# Shaping a minibinder for an Omp19 domain protein

The starting design is a 93-residue minibinder that rests its helices 1 and 4 against the target, an alkaline proteinase inhibitor/outer membrane lipoprotein Omp19 domain-containing protein from an unclassified Mesorhizobium. All structures and binding outcomes here are computed, not measured.

Target sequence: MCMAVAALAGGVQLFHGGSGESIASETTSSDSFRLTANGDEAACAVRRGAEVSHGVSLLSVATNCRKLLPGIERAKFWREQADGTVAFSENGIDPIVTFSVADGDGYESYAPVAPLLALSNDN

Starting design: SEELKRRYNEILRRYARSSSSASSLEEFVIEFLESEGVEDSEEIREKAEEFIEFARELREREERGEPLSKKDHIELLRKFRKILRAYMKELEQ

A model of the two together, with the target as the first chain:
């Protein structure tokens, strides 16, 4: 089975030739975020992975994020929208939660209105 | 402080249910602040003035037939959250 994987080098997973090639995992090139609710210290992990189409990336939401917003753990896609907002969705189309750009490099949720979710870089 | 977080979320949900018009949101905020009796706080008063001033500008546009945009709604929500954060700080004292 041929992977039409990458216009770019990186992330090809079709049986490497075993040539000693040290391909870093695609997840190491992804952004890691911390998701919090209402300013609480308790956080859960969110990772943005490889872009699969223009403005749409794979998304990994830790299972315990459901404690912050039930259903968010089903999100599989990070969709950047034309107005600069970001939607988390299970199918790449229907949003579960949407975020707007906050100060710095982070995001704040605006739909649903409650709870307030904040997504910040985990560096 | 779990009770305060639950109260915070409940107030936000009431805000969201009050309608999508600028005038109904302004009315909600004014009534909320009066019912809670927190107008003595300078920070709350300052944030409330910022919200109300913006809401009135939007209402004038609505009266001319210009509906609120998604950006307008997000900005109103952000301003209300600032009021609510100041309110929650007052309750913690």
């Amino acid at each position: 089975m041929c992977m039409a994987v990458a216009a770019l080098a990186g992330g090809v997973q079709l049986f490497h030739g075993g040539s000693g090639e040290s391909i870093a995992s695609e997840t190491t090139s992804s952004d890691s975020f911390r998701l919090t609710a209402n300013g609480d210290e308790a956080a859960c992990a969110v990772r943005r992975g490889a872009e699969v189409s223009h403005g749409v990336s794979l998304l990994s939401v830790a299972t315990n994020c459901r404690k912050l917003l039930p259903g968010i753990e089903r999100a599989k896609f990070w969709r950047e929208q034309a107005d600069g907002t970001v939607a988390f969705s299970e199918n790449g189309i229907d949003p579960i939660v949407t975020f707007s750009v906050a100060d710095g490099d982070g995001y704040e949720s605006y739909a649903p209105v409650a709870p307030l979710l904040a997504l910040s870089n985990d560096n | 402080s779990e009770e305060l977080k639950r109260r915070y979320n409940e107030i936000l949900r009431r805000y969201a249910r009050s309608s999508s018009s600028a005038s109904s949101l302004e009315e909600f905020v004014i009534e909320f602040l009066e019912s809670e009796g927190v107008e003595d706080s300078e920070e709350i008063r300052e944030k409330a003035e910022e919200f109300i001033e913006f809401a009135r500008e939007l209402r004038e546009r609505e009266e001319r037939g210009e509906p609120l945009s998604k950006k307008d709604h997000i900005e109103l929500l952000r301003k209300f959250r600032k009021i609510l954060r100041a309110y929650m700080k007052e309750l913690e004292q």

On binder helix 1, Lys5 forms a salt bridge with target Asp40, while Tyr8 and Asn9 meet target Asn38. Binder Asn9, Leu12, Arg13 and Ala16 line the target loop from Val113 to Pro115. On helix 4, Lys70, Ile74 and Leu77 gather around target Tyr110, and Arg81 reaches target Ser109, Val113 and Leu116.

Each variant carries substitutions in the binder and is compared with the reference, the best design up to that point.

## Helix 1 and the target's loops

Which word fits binding with R13L and A16R: stronger or weaker?

Prediction: Much weaker. In the reference, Arg13 lies against target Ala114 and Ala16 against target Val113. The variant has no reliable placement on the target. A long, charged arginine may not fit where alanine sat, though the change at 13 could also matter.

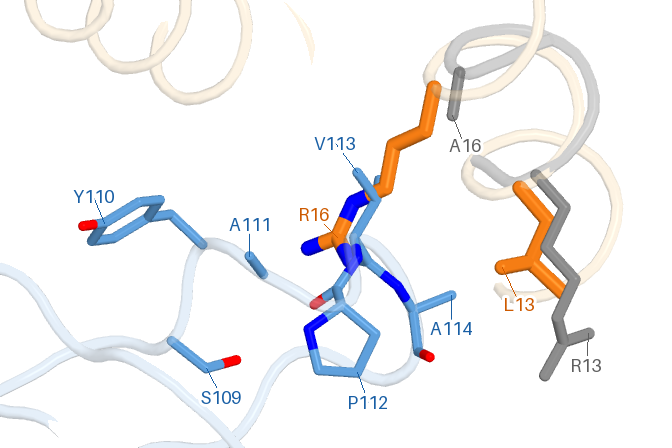
A16R and R13L overlaid on the reference pose near target Val113 and Ala114, with old side chains gray, new ones orange and target residues blue. Dashes in these pictures mark polar contacts in a single prediction; the text follows the consensus of the predictions, so the two can differ.

Are N9Q and R78Y likely to strengthen binding?

Prediction: No, they probably weaken it greatly. Asn9 hydrogen-bonds to target Asn38 and touches Ala114 and Pro115, while Arg78 on helix 4 grazes target Asp103. No dependable pose emerges. Glutamine's extra length or the lost positive charge could be responsible.

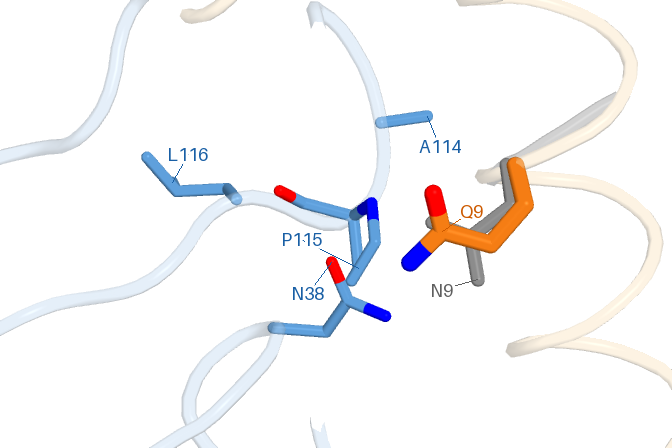
N9Q overlaid on the reference pose beside target Asn38, Ala114 and Pro115.

Gain, loss or no change from Y8Q and R85K?

Prediction: Gain, and this variant becomes the reference. Gln8 rests on target Asn38 as tyrosine did. Arg85 on helix 4 only brushed target Leu116, and lysine makes no lasting contact. Binder Asn9 and Arg13 also ease away from target Ala114. These contacts offer no clear reason for the gain.

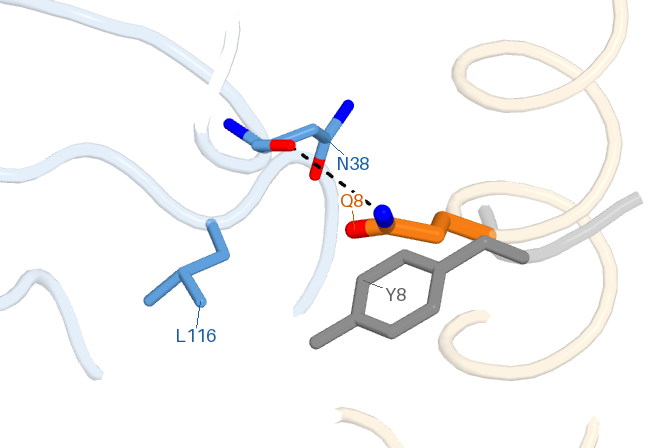
Y8Q beside target Asn38 and Leu116.

How, does R17E change binding?

Prediction: It erodes binding. Neither side chain at this helix 1 position holds a contact with the target. Reversing the charge might act at a distance, since the target site has several acidic residues.

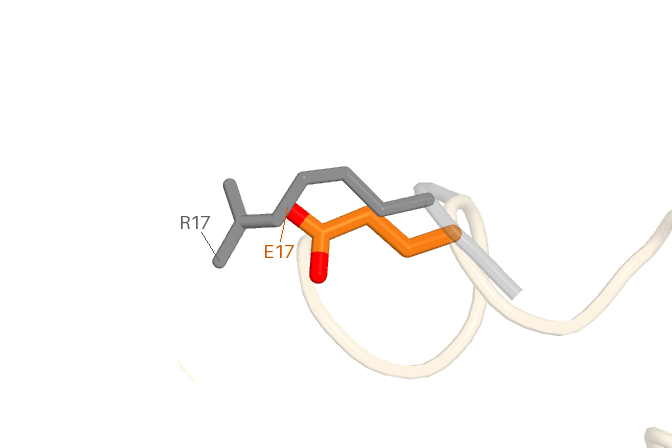
R17E, with no target residue near enough to draw.

Is binding stronger or weaker with R14G?

Prediction: Stronger, so R14G joins the reference. Neither arginine nor glycine here steadily touches the target, and glycine usually destabilizes helices. The benefit is presumably indirect, and the contacts leave it unexplained.

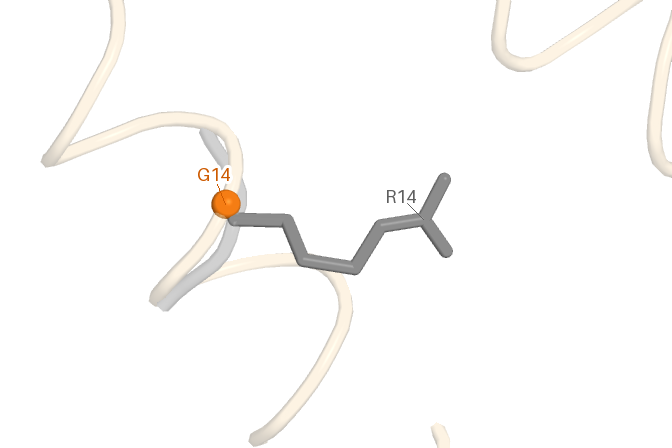
R14G, with no target residue within drawing range.

Are R13W and Y15F likely to strengthen binding?

Prediction: No, they probably weaken it sharply. Arg13 only skims target Ala114, whereas tryptophan spreads over Pro112, Val113 and Ala114. Phe15 gives up tyrosine's faint contact with target Val113, and binder Lys70 loses a hydrogen bond that the reference makes to target Thr85. Covering more of the loop does not ensure a better design.

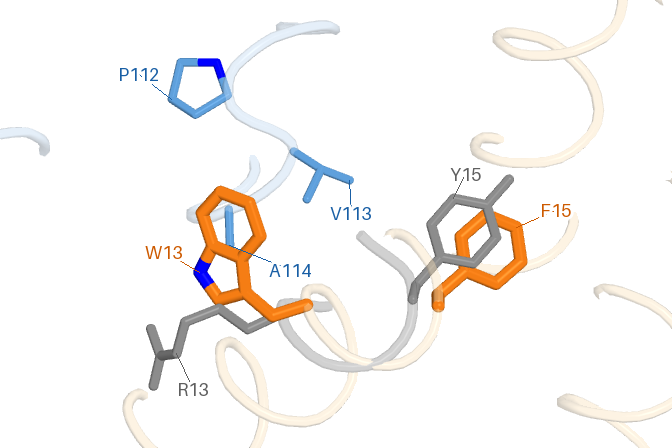
R13W and Y15F beside target Pro112, Val113 and Ala114.

Gain, loss or no change from R17E, now with Gly14 in place?

Prediction: Loss. Again, neither Arg17 nor Glu17 engages the target. The same result in both backgrounds suggests that arginine suits this position better, perhaps through its charge or its effect on the binder's fold.

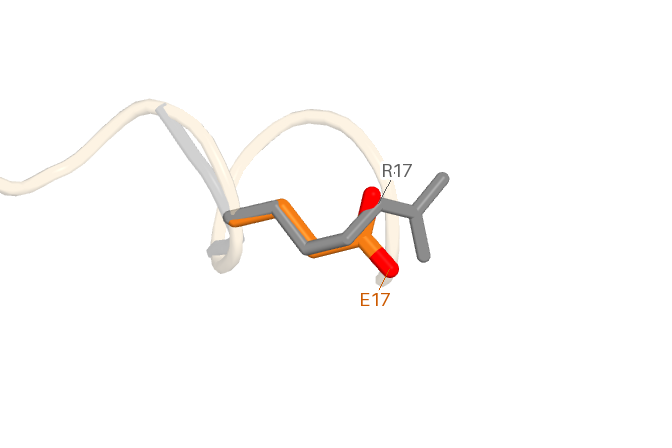
R17E with the earlier binder overlaid on the new pose and no target residue close enough to draw.

## Helix 4, the target's strands and the neighboring loops

What, briefly, do K70F and I74S do to binding?

Prediction: They erode it severely. Lys70 forms a salt bridge with target Asp83, hydrogen-bonds to Thr85 and Tyr110, and lies along the Tyr110 ring. Ile74 nestles against target Ser100 and Tyr110. The variant finds no convincing pose, plausibly because phenylalanine cannot make lysine's polar contacts and serine lacks isoleucine's nonpolar bulk.

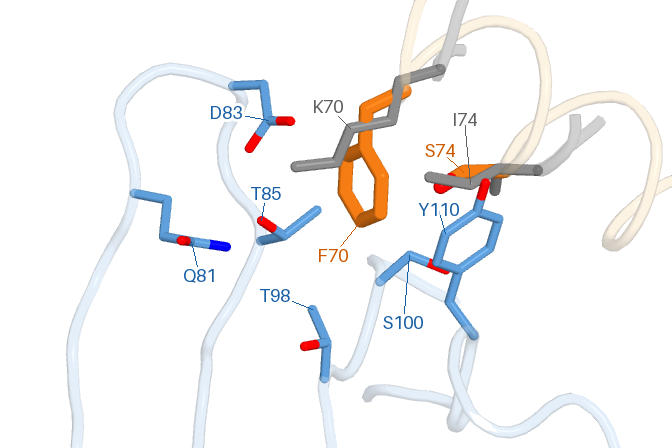
K70F and I74S near target Asp83, Thr85, Ser100 and Tyr110.

Stronger or weaker: which describes binding with L12N and K70E?

Prediction: Far weaker. Leu12 covers target Val113 and Ala114; asparagine instead hydrogen-bonds to their backbone and touches Pro112 and Ala114. Glu70 puts a negative charge near target Asp83, where lysine made a salt bridge. The binder shifts, bringing its Tyr15 and Phe80 onto target Val113 while its Gln8 and Asn9 leave target Asn38. Charge repulsion and the loss of leucine's nonpolar surface may both contribute.

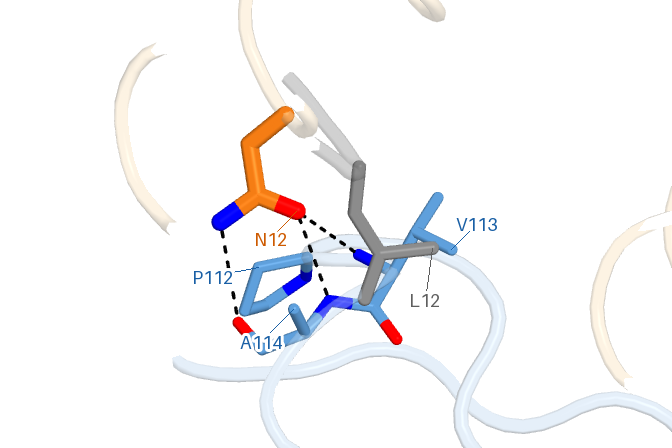
L12N beside target Pro112, Val113 and Ala114, with the earlier binder overlaid on the new pose.

Are Q8Y and R13E likely to strengthen binding?

Prediction: No, a large drop is expected. The restored Tyr8 keeps glutamine's contact with target Asn38 and adds Leu116. Glu13 grazes target Ala114 just as arginine did, and binder Lys70 loses its hydrogen bond to target Thr85. These modest changes hardly explain the drop, though added negative charge may play a part.

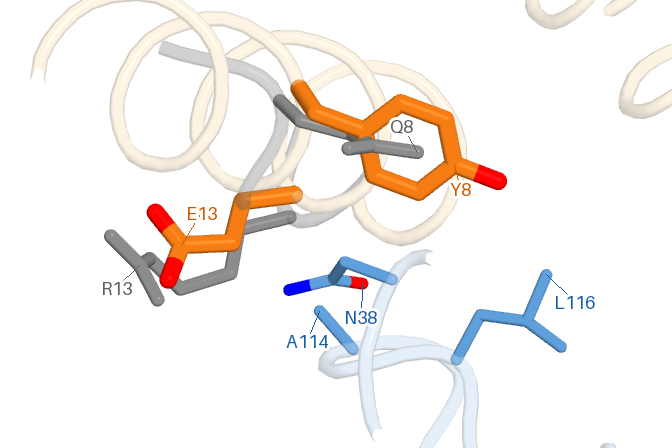
Q8Y and R13E near target Asn38, Ala114 and Leu116.

Gain, loss or no change from L77V and R78W?

Prediction: A heavy loss. Leu77 spans target Tyr110 and Val113, and Arg78 in this reference hydrogen-bonds to the backbone of target Val101. The variant's position on the target is uncertain. Valine may be too short to span that patch, and rigid tryptophan may be a poor stand-in for arginine.

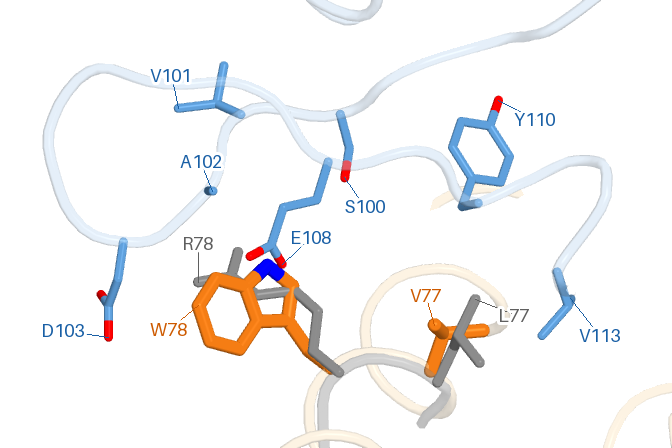
R78W and L77V near target Val101, Asp103, Tyr110 and Val113.

In short, how do R81N and E90L change binding?

Prediction: They boost it, and both enter the reference. Asn81 stays against target Leu116 but drops arginine's hydrogen bond to the backbone of target Ser109. Position 90, farther along helix 4, has no stable target contact before or after. Binder Lys85 gains a salt bridge with target Glu108, while Lys70 lets go of target Thr85 and Ile74 of target Ser100. The new charge pair may outweigh those losses, but neither substitution can be credited alone.

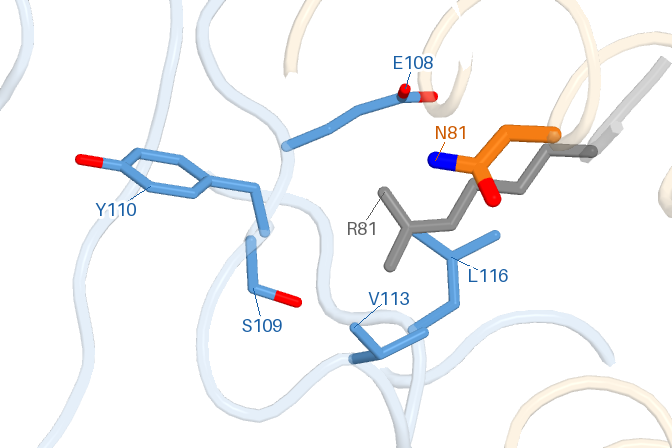
R81N beside target Glu108, Ser109 and Leu116.

## The surface formed by both helices

Do N9M and K70R make binding stronger or weaker?

Prediction: Much weaker. Asn9 sits on target Ala114 and Pro115, and Lys70 holds target Asp83 and Tyr110. No trustworthy pose results. Arginine preserves the charge, so its broader tip, methionine's greater length or both may spoil the fit.

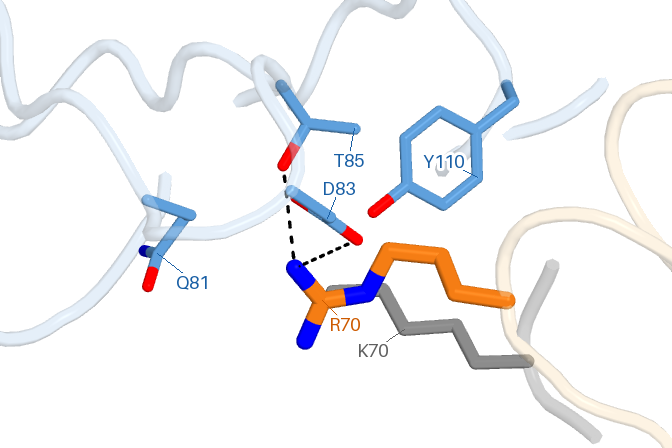
K70R near target Asp83, Thr85 and Tyr110.

Are L12A and I74E likely to strengthen binding?

Prediction: No, they probably weaken it a great deal. Leu12 now contacts target Val113, Ala114 and Leu116, and Ile74 leans on target Tyr110. The variant cannot be placed with confidence. Alanine presumably leaves a gap, while glutamate brings charge to a nonpolar contact.

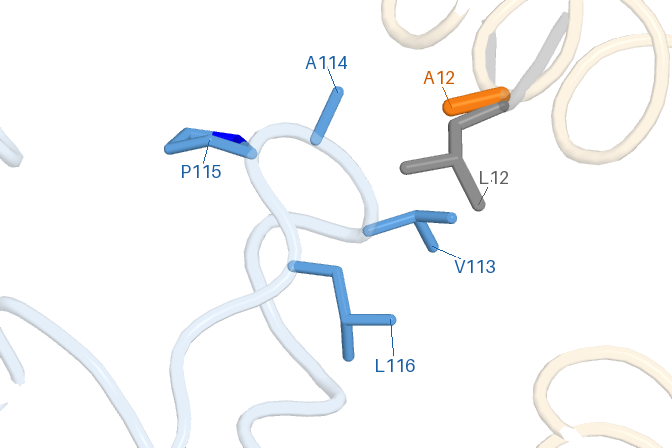
L12A overlaid on the reference pose beside target Val113, Ala114 and Leu116.

Gain, loss or no change from N9Q and K70S?

Prediction: A large loss, with no reliable pose. Serine is uncharged and probably too short to replace Lys70 against target Asp83 and Tyr110. Glutamine may overfill Asn9's place against target Ala114 and Pro115, though their separate effects are unknown.

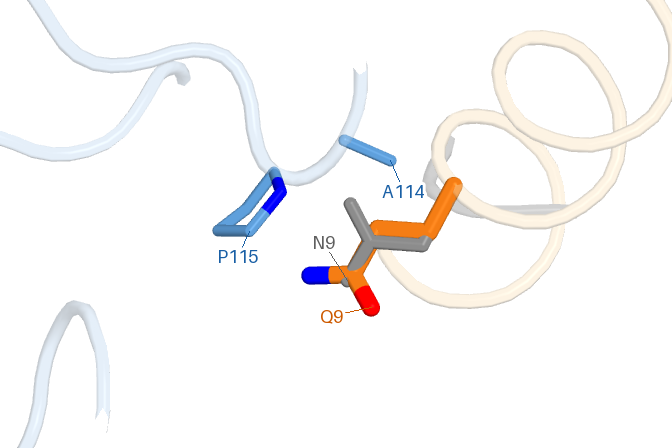
N9Q beside target Ala114 and Pro115.

What, in brief, do A16F and R78E do to binding?

Prediction: They erode it badly, leaving no credible pose. Ala16 sits against target Val113, where a phenyl ring may find too little room. Arg78 now forms a salt bridge with target Asp103, which glutamate would be expected to repel.

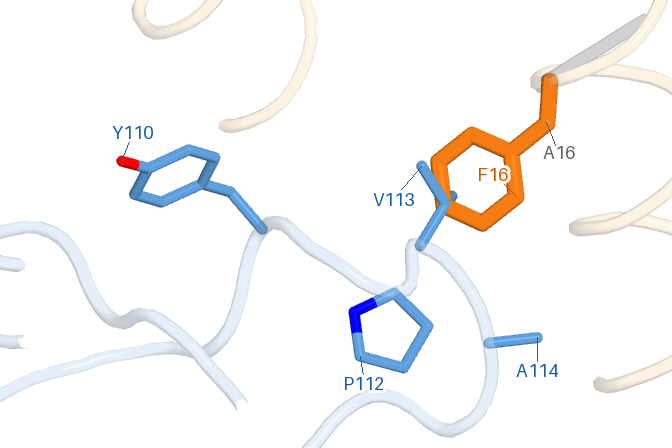
A16F overlaid on the reference pose near target Tyr110, Pro112 and Val113.

## What this target wants from a binder

The best design carries Y8Q, R14G, R81N, R85K and E90L. It is predicted to bind far better than the start, with a confidently modelled interface.

Final design: SEELKRRQNEILRGYARSSSSASSLEEFVIEFLESEGVEDSEEIREKAEEFIEFARELREREERGEPLSKKDHIELLRKFNKILKAYMKLLEQ

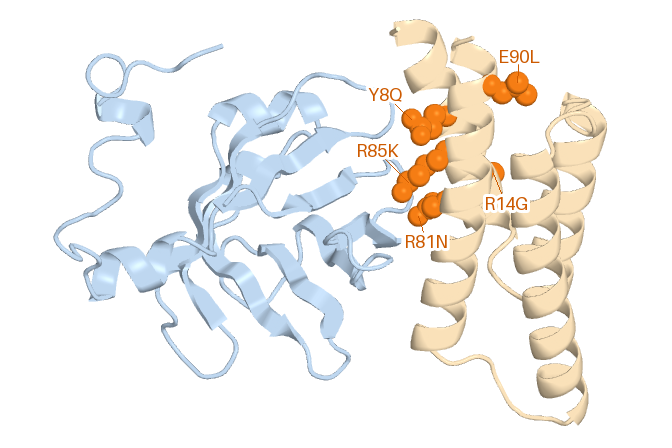
The final complex, with the target pale blue, the binder pale orange and side chains that differ from the start as orange spheres.

The predictions favor a nonpolar center. Binder Leu12 covers target Val113, Ala114 and Leu116, small Ala16 fits against target Val113, and Ile74 and Leu77 rest on target Tyr110. Polar amides border this center: binder Gln8 hydrogen-bonds to target Asn38, Asn9 lies on target Ala114 and Pro115, and Asn81 touches target Leu116.

Around the rim, they favor positive side chains facing the target's acids. Binder Lys5 pairs with target Asp40, Lys70 with target Asp83, Arg78 and Lys82 with target Asp103, and Lys85 with target Glu108. Away from the contact surface, glycine is preferred to arginine at binder position 14, and arginine to glutamate at 17.

The predictions discourage bulk at binder position 16, longer side chains at 9, smaller or polar ones at 12, 74 and 77, and replacing Arg13, Lys70 or Arg78. These warnings all come from paired substitutions, so the share of each position remains an inference.